The target is the polyhydroxyalkanoic acid system protein from Burkholderiales.

Target sequence: MTDIRITRSHGLPPEQARSAAQKMADRMVSEFDMKTQWNGDVLAFERSGVSGTLALRENEAQVEVKLDFLFKAFASTLEEKIARNMDKAFGIPA

Starting antibody Fv, with heavy (HC) and light (LC) chains each numbered sequentially: VH: EVQLVQSGAEVKKPGSSVKVSCKASGGNMKDVLISWVRQAPGQGLEWMGVINVNDGDANYAQKFQGRVTITADESTSTAYMELSSLRSEDTAVYYCARITLLEETLSAVFYWGQGTLVTVSS VL: NFMLTQPHSVSESPGKTVTISCTRSSGSITLNYVQWYQQRPGSAPTTVIYDNSKRPSGVPDRFSGSIDSSSNSASLTISGLKTEDEADYYCQSYDSSVDRAVFGGGTKLTVL

Backbone model:
């Protein structure tokens, strides 16, 4: 059921990883009209047609996204955009 | 600059089939999603189905299942809607509508073709 | 499956404000964004509101959209009515459970 899954390894301490994820969450709210909520080390995000999670682990971050029908046709474009934002936020070289 | 150009009006006899074309241009041509919507004279808009032109995946309204076939030719960025076993109540203007993604807001926005009148009369 | 119900017609005088309702029959109106289309006689529909309340470029700000979860409805509001606003208006949403677009029945706006 997951339409997009992206995993990235990072070398950030937990506090810095949390800060990076929070910056992504702030952009999700401001640019995409998403609602976000932390539950432990998992950031949930949702809006009409798009929902998912960003899970923080010791050395990695994982994003999973579920898309409604309309947005499934754009999954490739969305995946590229999310991957670039993750790489930028967690300091991962392109 | 998204543009949709549909094929011309058609007159058909009951029991026959009609195939309407819709050529898309502009915008992100990797993501061409075409919906078909009809409107009988004096009536509202009725959704028929949708196709992803890039992979040919189509979805149909239950009412039209078995009578409608929606196809695409990716090389020409053209979607087709074929309706079979035509009846007089199939007389309508048939619209294609392109669903596009505004990436800045992740918004799905419809752009409509000019419409194709299909008249079914004996 | 859900339906979107609109009044069949509404009328109002130039310069006044009209609101067209769009009520969802099952499931919350908040689950799927609502669009509004204007259709003048003999013309294709055009989008006047998307994502509940956003206006495409070129649509005047006297057109506004909103949703209300307590009445489970969307509304198109047109202020400062002009005679060129006389048209049919359709709401539209998506039924994610069956991957289908759902259109309201349409509302004829008459500007007296």
């Amino acid at each position: 059921m997951t339409d997009i899954r992206i995993t990235r390894s990072h070398g950030l301490p937990p506090e810095q990883a949390r800060s990076a994820a929070q910056k992504m969450a702030d952009r999700m709210v401001s640019e995409f009209d998403m609602k976000t909520q932390w539950n432990g080390d998992v950031l949930a995000f949702e809006r009409s047609g798009v929902s998912g999670t960003l899970a923080l682990r010791e050395n990695e971050a994982q994003v999973e996204v579920k898309l409604d029908f309309l947005f499934k046709a754009f999954a490739s474009t969305l995946e590229e955009k999310i991957a670039r934002n993750m790489d930028k936020a967690f300091g991962i070289p392109a | 600059e998204v543009q949709l150009v549909q094929s011309g009006a058609e007159v058909k006899k009951p029991g026959s089939s009609v195939k309407v074309s819709c050529k898309a241009s502009g915008g992100n041509m990797k993501d061409v999603l075409i919906s078909w919507v009809r409107q009988a004279p004096g009536q509202g808009l009725e959704w028929m189905g949708v196709i992803n032109v890039n992979d040919g995946d189509a979805n149909y309204a239950q009412k039209f299942q078995g009578r409608v076939t929606i196809t695409a030719d990716e090389s020409t960025s053209t979607a087709y809607m074929e309706l079979s076993s035509l009846r007089s109540e199939d007389t309508a203007v048939y619209y294609c509508a392109r669903i596009t993604l505004l990436e800045e807001t992740l918004s799905a926005v419809f752009y409509w073709g000019q419409g194709t009148l299909v008249t079914v009369s004996s | 499956n859900f339906m979107l119900t609109q009044p069949h017609s509404v009328s109002e005088s130039p310069g006044k404000t009209v609101t067209i309702s769009c009520t969802r029959s099952s499931g919350s109106i908040t689950l799927n964004y609502v669009q509004w289309y204007q259709q003048r006689p003999g013309s294709a529909p055009t989008t006047v509101i998307y994502d509940n309340s956003k206006r495409p470029s070129g649509v005047p700000d006297r057109f506004s959209g909103s949703i209300d979860s307590s009445s489970n409805s969307a509304s198109l509001t047109i202020s400062g009515l002009k005679t060129e606003d006389e048209a049919d208006y359709y709401c539209q949403s998506y039924d994610s459970s069956v991957d289908r677009a759902v259109f309201g029945g349409g509302t004829k706006l008459t500007v007296l």

All structures and binding outcomes here are computed predictions, and none has been measured.

Round 1. In the HC L33->F/HC E103->G variant, the binder's predicted hold on the target is far weaker than the starting design's. HC L33, in CDR-H1, rests on target A73, and the larger phenylalanine also reaches F69 and K72. Glycine in CDR-H3 gives up the contact of HC E103 with target T77, while HC D31 loses target F74 and T77. The ring may displace its neighbors, or glycine may loosen the loop, but the effects cannot be separated.

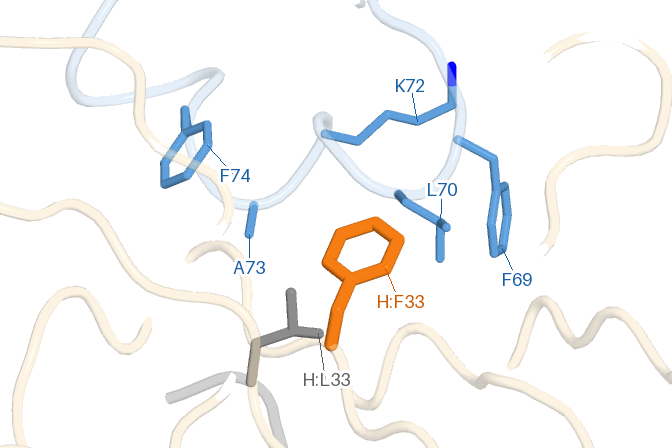
HC L33->F beside target F69, L70, K72, A73 and F74, with the old side chain gray, the new one orange and target residues blue. In every panel, a dashed line is a polar contact in that particular model; only those that persist from model to model count as bonds in the text.

Round 2. HC N28->S/HC L101->P is likely a setback. HC N28 only grazes target T77, and serine makes no lasting contact. HC L101, in CDR-H3, lies against target F71 and F74, whereas proline keeps only F74. The backbone hydrogen bond from HC T105 to target R47 also disappears, so proline may be reshaping the loop.

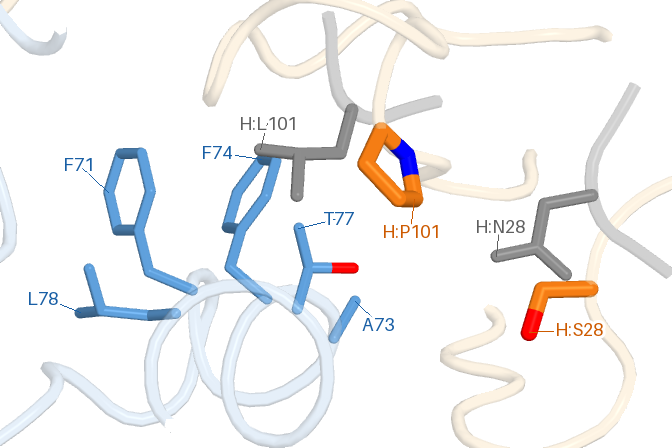
HC L101->P and HC N28->S with target F71, A73, F74, T77 and L78.

Round 3. Let's talk about HC D31->Y/HC T105->Y. The pair leaves predicted binding about the same. Tyrosine at HC 31, in CDR-H1, keeps aspartate's contact with target F74 and hydrogen bond to T77, and adds A73. Tyrosine at HC 105 loses the backbone hydrogen bond to target R47. Gains and losses may cancel.

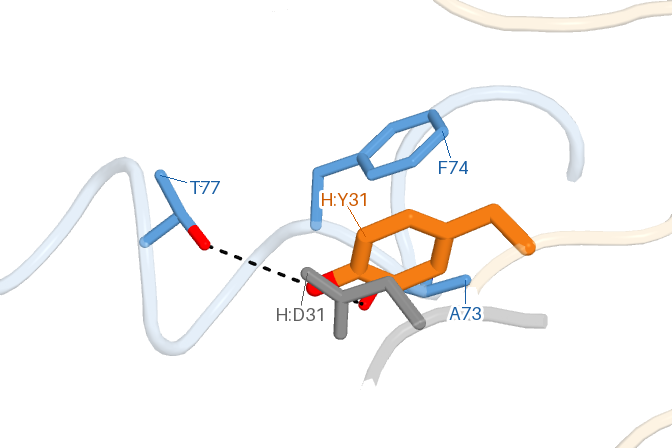
HC D31->Y with target A73, F74 and T77.

Round 4. In the HC L33->W/LC Y94->R variant, the modelled hold on the target is far weaker. Beforehand, HC L33 touches target A73, and LC Y94 in CDR-L3 covers target L70. The variant cannot be placed reliably, so there are no new contacts to interpret. Excess bulk and a charge beside a hydrophobic residue are both plausible causes.

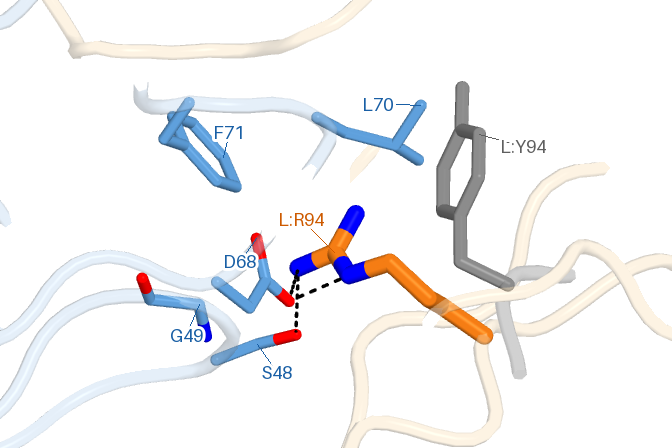
LC Y94->R with target S48, G49, D68, L70 and F71.

Round 5. HC T105->V is likely a step back. This CDR-H3 threonine makes a backbone hydrogen bond to target R47, while valine only brushes E31, F32 and R47. The two side chains are similar in shape, so the hydroxyl may help hold the loop in position for that bond. The starting sequence remains the best design so far.

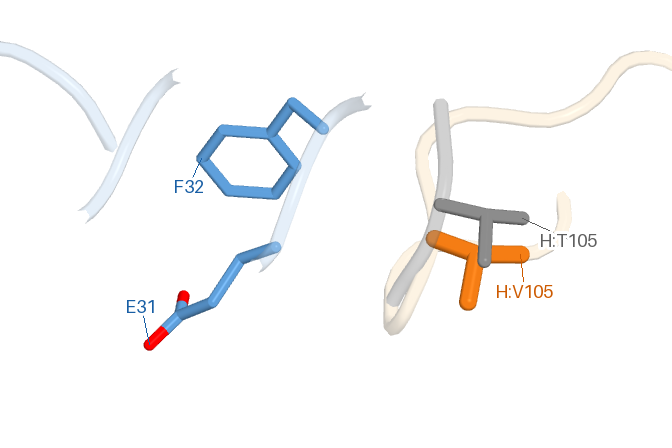
HC T105->V with target E31 and F32.

Round 6. Let's talk about HC D31->H/LC D99->P. The pair helps predicted binding. Histidine keeps aspartate's contact with target F74 and hydrogen bond to T77, and it also leans on T77 and bonds to the A73 backbone. Next door, HC K30 gains a salt bridge to target E80, perhaps helped by the removal of a negative charge. In CDR-L3, proline meets target F69 as aspartate does. Both replacements carry forward, with neither tested alone here.

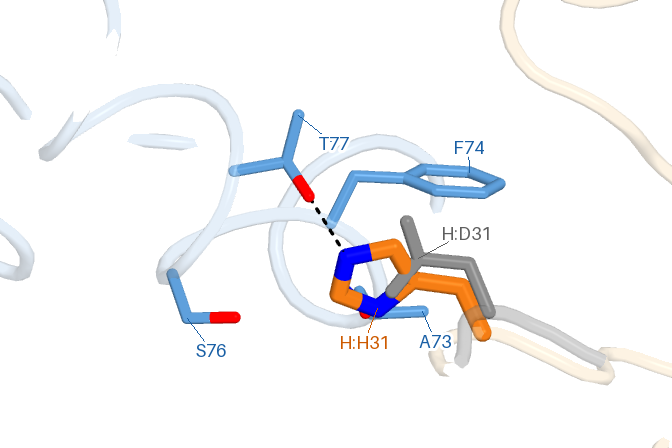
HC D31->H with target A73, F74, S76 and T77.

Round 7. In the LC P99->T variant, the predicted hold is weaker than that of the best design so far. Both residues sit against target F69, but the salt bridge between HC K30 and target E80 is lost. The local contacts do not explain the decline.

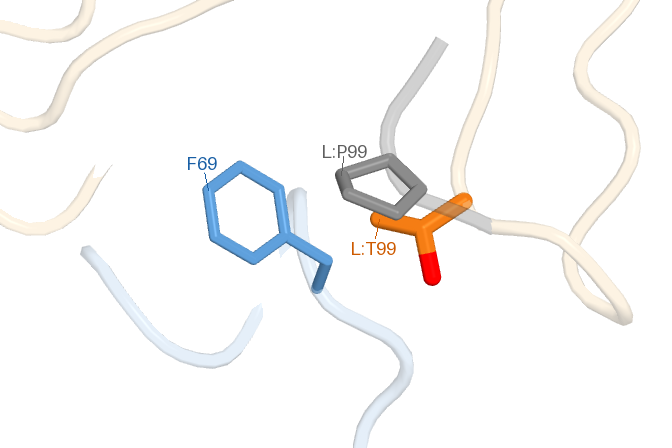
LC P99->T with target F69.

Round 8. HC E104->Q is likely a wash. Glutamate and glutamine both merely skim target E31 and F32, which suggests that charge matters little at this CDR-H3 position. Glutamate stays.

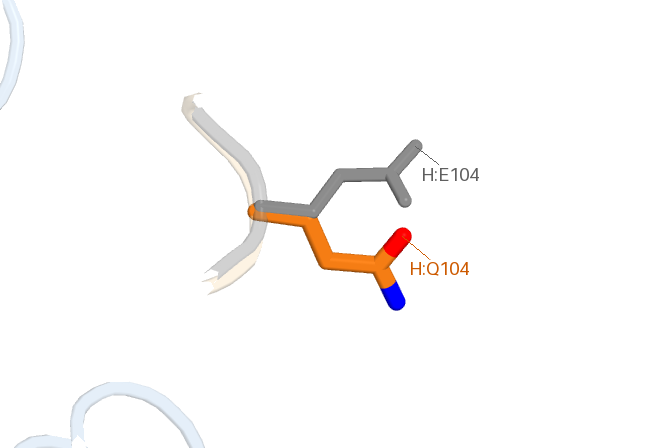
HC E104->Q, with no target residue near enough to draw.

Round 9. Let's talk about HC E103->S. It hurts predicted binding. Glutamate lies along target T77, whereas serine makes only glancing contact with F32 and K81, and HC K30 again loses target E80. Serine is probably too short to reach the same part of the helix, which also fits the glycine in round 1.

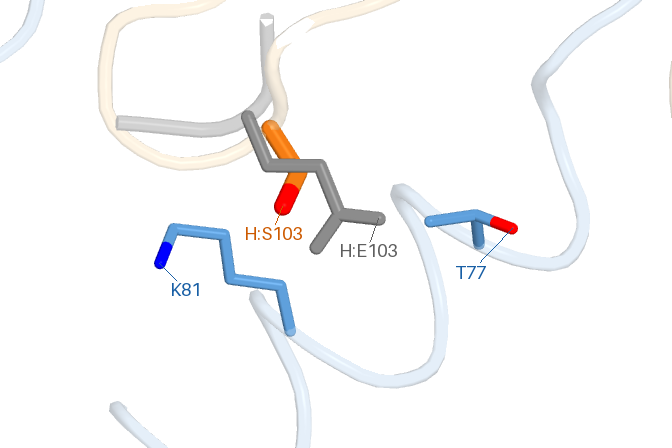
HC E103->S with target T77 and K81.

Round 10. In the LC Y33->G/LC Y94->E variant, the computed hold is weaker. LC Y33, in CDR-L1, hydrogen-bonds to target D33 and rests on R47 and S48, while glycine offers only a backbone bond to S48. Glutamate at LC 94 still touches target L70, but puts a charge against a hydrophobic side chain. New salt bridges, from LC D51 to target R47 and LC K54 to target D33, apparently do not make up for the lost rings.

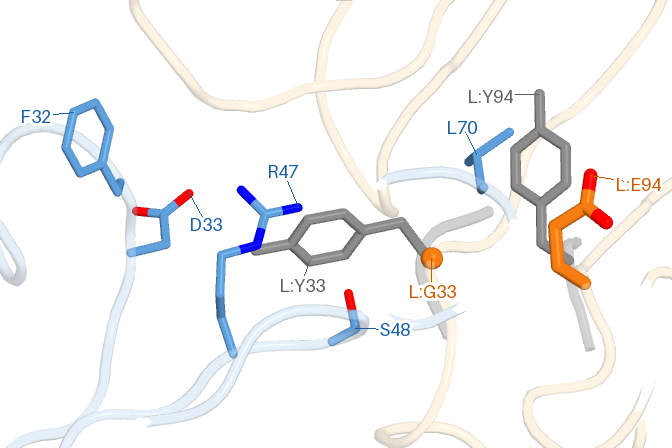
LC Y33->G/LC Y94->E with target F32, D33, R47, S48 and L70.

Round 11. HC A108->L is likely an improvement. Alanine at this CDR-H3 position reaches only target L70, while leucine spans L70, F71 and F74. HC L33 also gains contact with target L70, and HC N59 with target F69. The longer nonpolar side chain probably fills spare room against the hydrophobic face of the helix. This becomes the best design so far.

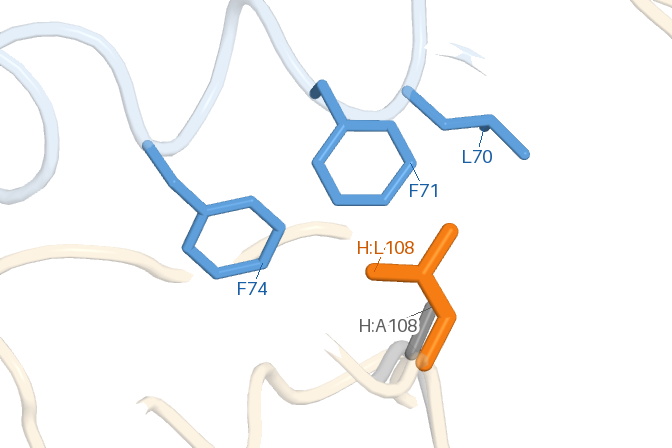
HC A108->L with target L70, F71 and F74.

Round 12. Let's talk about HC L106->D. It hurts predicted binding severely. This CDR-H3 leucine sits against target F32 and makes a backbone hydrogen bond to R47. Aspartate keeps both and adds target L78 and a salt bridge to K81, while HC H31 and HC E103 stop packing against target T77. The cost of stripping water from a carboxylate among nonpolar residues probably outweighs the salt bridge.

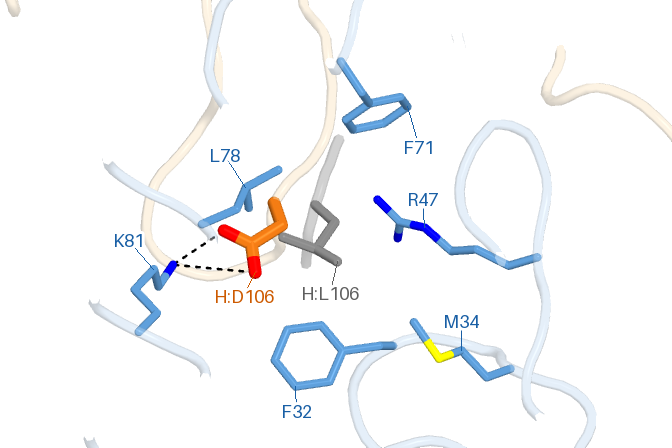
HC L106->D with target F32, M34, R47, F71, L78 and K81.

Round 13. In the LC L31->I variant, the predicted hold is essentially unchanged. The CDR-L1 leucine makes a backbone hydrogen bond to target S48, which isoleucine hardly touches. That bond seems to contribute little, and leucine stays.

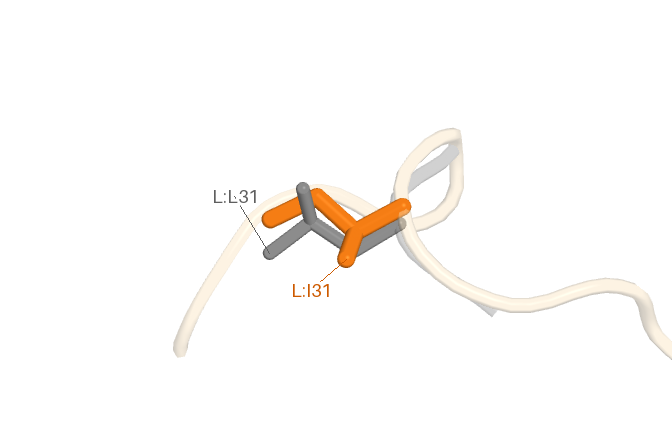
LC L31->I, with no target residue within drawing range.

Round 14. LC Y33->E/LC P99->K is likely a wash. Glutamate trades tyrosine's bond to target D33 and packing against S48 for a hydrogen bond to S48. Lysine keeps proline's contact with target F69. Elsewhere, LC S96 gains a bond to target D68, while HC V50 and HC N59 lose target F69. These shifts may balance, and neither replacement is kept.

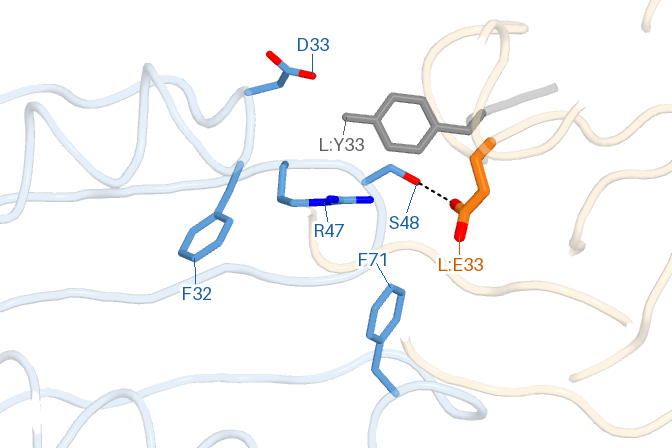
LC Y33->E with target F32, D33, R47, S48 and F71.

Round 15. Let's talk about HC H31->S. It makes little difference to predicted binding. Serine retains target F74 and the bond to the A73 backbone, but loses T77. HC N28 picks up a hydrogen bond to target T77, which may compensate. Histidine stays.

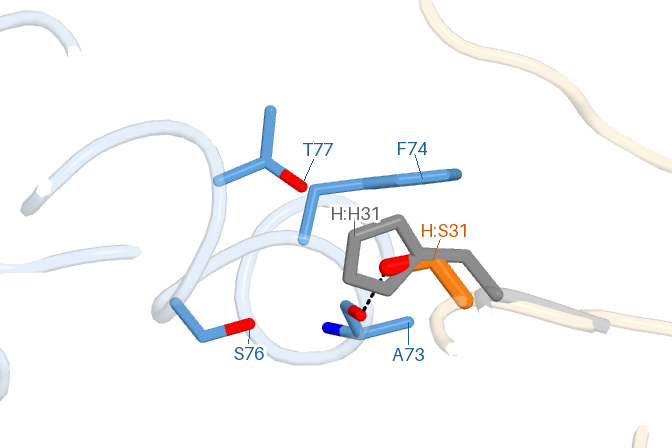
HC H31->S with target A73, F74, S76 and T77.

Round 16. In the LC P99->D variant, which restores the starting residue, the predicted hold is stronger. Aspartate lies against target F69 as proline does and adds a hydrogen bond to its backbone, while LC S96 bonds to target D68. A better-seated loop may outweigh the repulsion between LC D99 and nearby target D68. This becomes the best design so far.

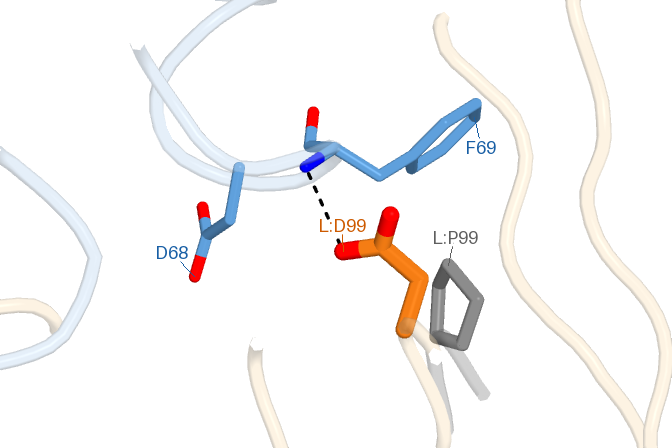
LC P99->D with target D68 and F69.

Round 17. LC D99->N is likely neutral. Asparagine still touches target F69, but sheds both the bond to its backbone and the like-charge approach to target D68. The loss and the relief may offset each other, and aspartate stays.

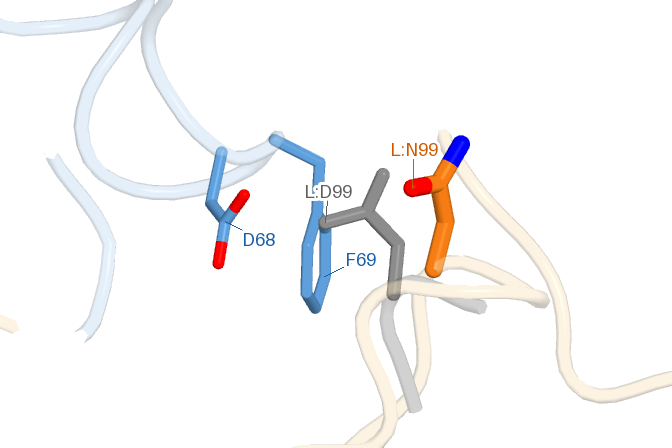
LC D99->N with target D68 and F69.

The best design overall comes from round 16. It differs from the start by HC D31->H/HC A108->L and is predicted to bind far better.

Its sequence: VH: EVQLVQSGAEVKKPGSSVKVSCKASGGNMKHVLISWVRQAPGQGLEWMGVINVNDGDANYAQKFQGRVTITADESTSTAYMELSSLRSEDTAVYYCARITLLEETLSLVFYWGQGTLVTVSS VL: NFMLTQPHSVSESPGKTVTISCTRSSGSITLNYVQWYQQRPGSAPTTVIYDNSKRPSGVPDRFSGSIDSSSNSASLTISGLKTEDEADYYCQSYDSSVDRAVFGGGTKLTVL

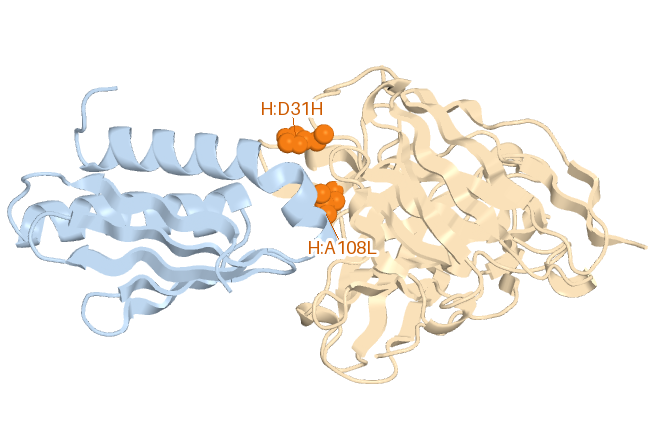
The whole final complex, with the target pale blue, the binder pale orange and side chains that differ from the start as orange spheres.

The predictions favor a binder that covers the target's hydrophobic helical patch of F69, L70, F71, A73 and F74 with well-fitted nonpolar side chains. Leucine at HC 108 has the most direct support, and HC L33, HC V50, HC I99, HC L101 and LC Y94 share the patch. Beside it, target F32 appears to want a nonpolar partner such as HC L106.

Around this core, the predictions favor polar residues of suitable reach. Histidine or serine at HC 31 bonds to the target A73 backbone, HC K30 pairs with target E80, HC E103 reaches target T77, and HC T105 makes a backbone bond to target R47. At LC 99, aspartate or asparagine is preferred over proline, with threonine poorer still. HC 104 and LC 31 tolerate the conservative replacements tried.

The clearest thing to avoid is aspartate at HC 106, even with its salt bridge, followed by serine at HC 103 and valine at HC 105. Aromatic bulk at HC 33, proline at HC 101 and charge at LC 94 are also suspect, although each appears only in paired replacements.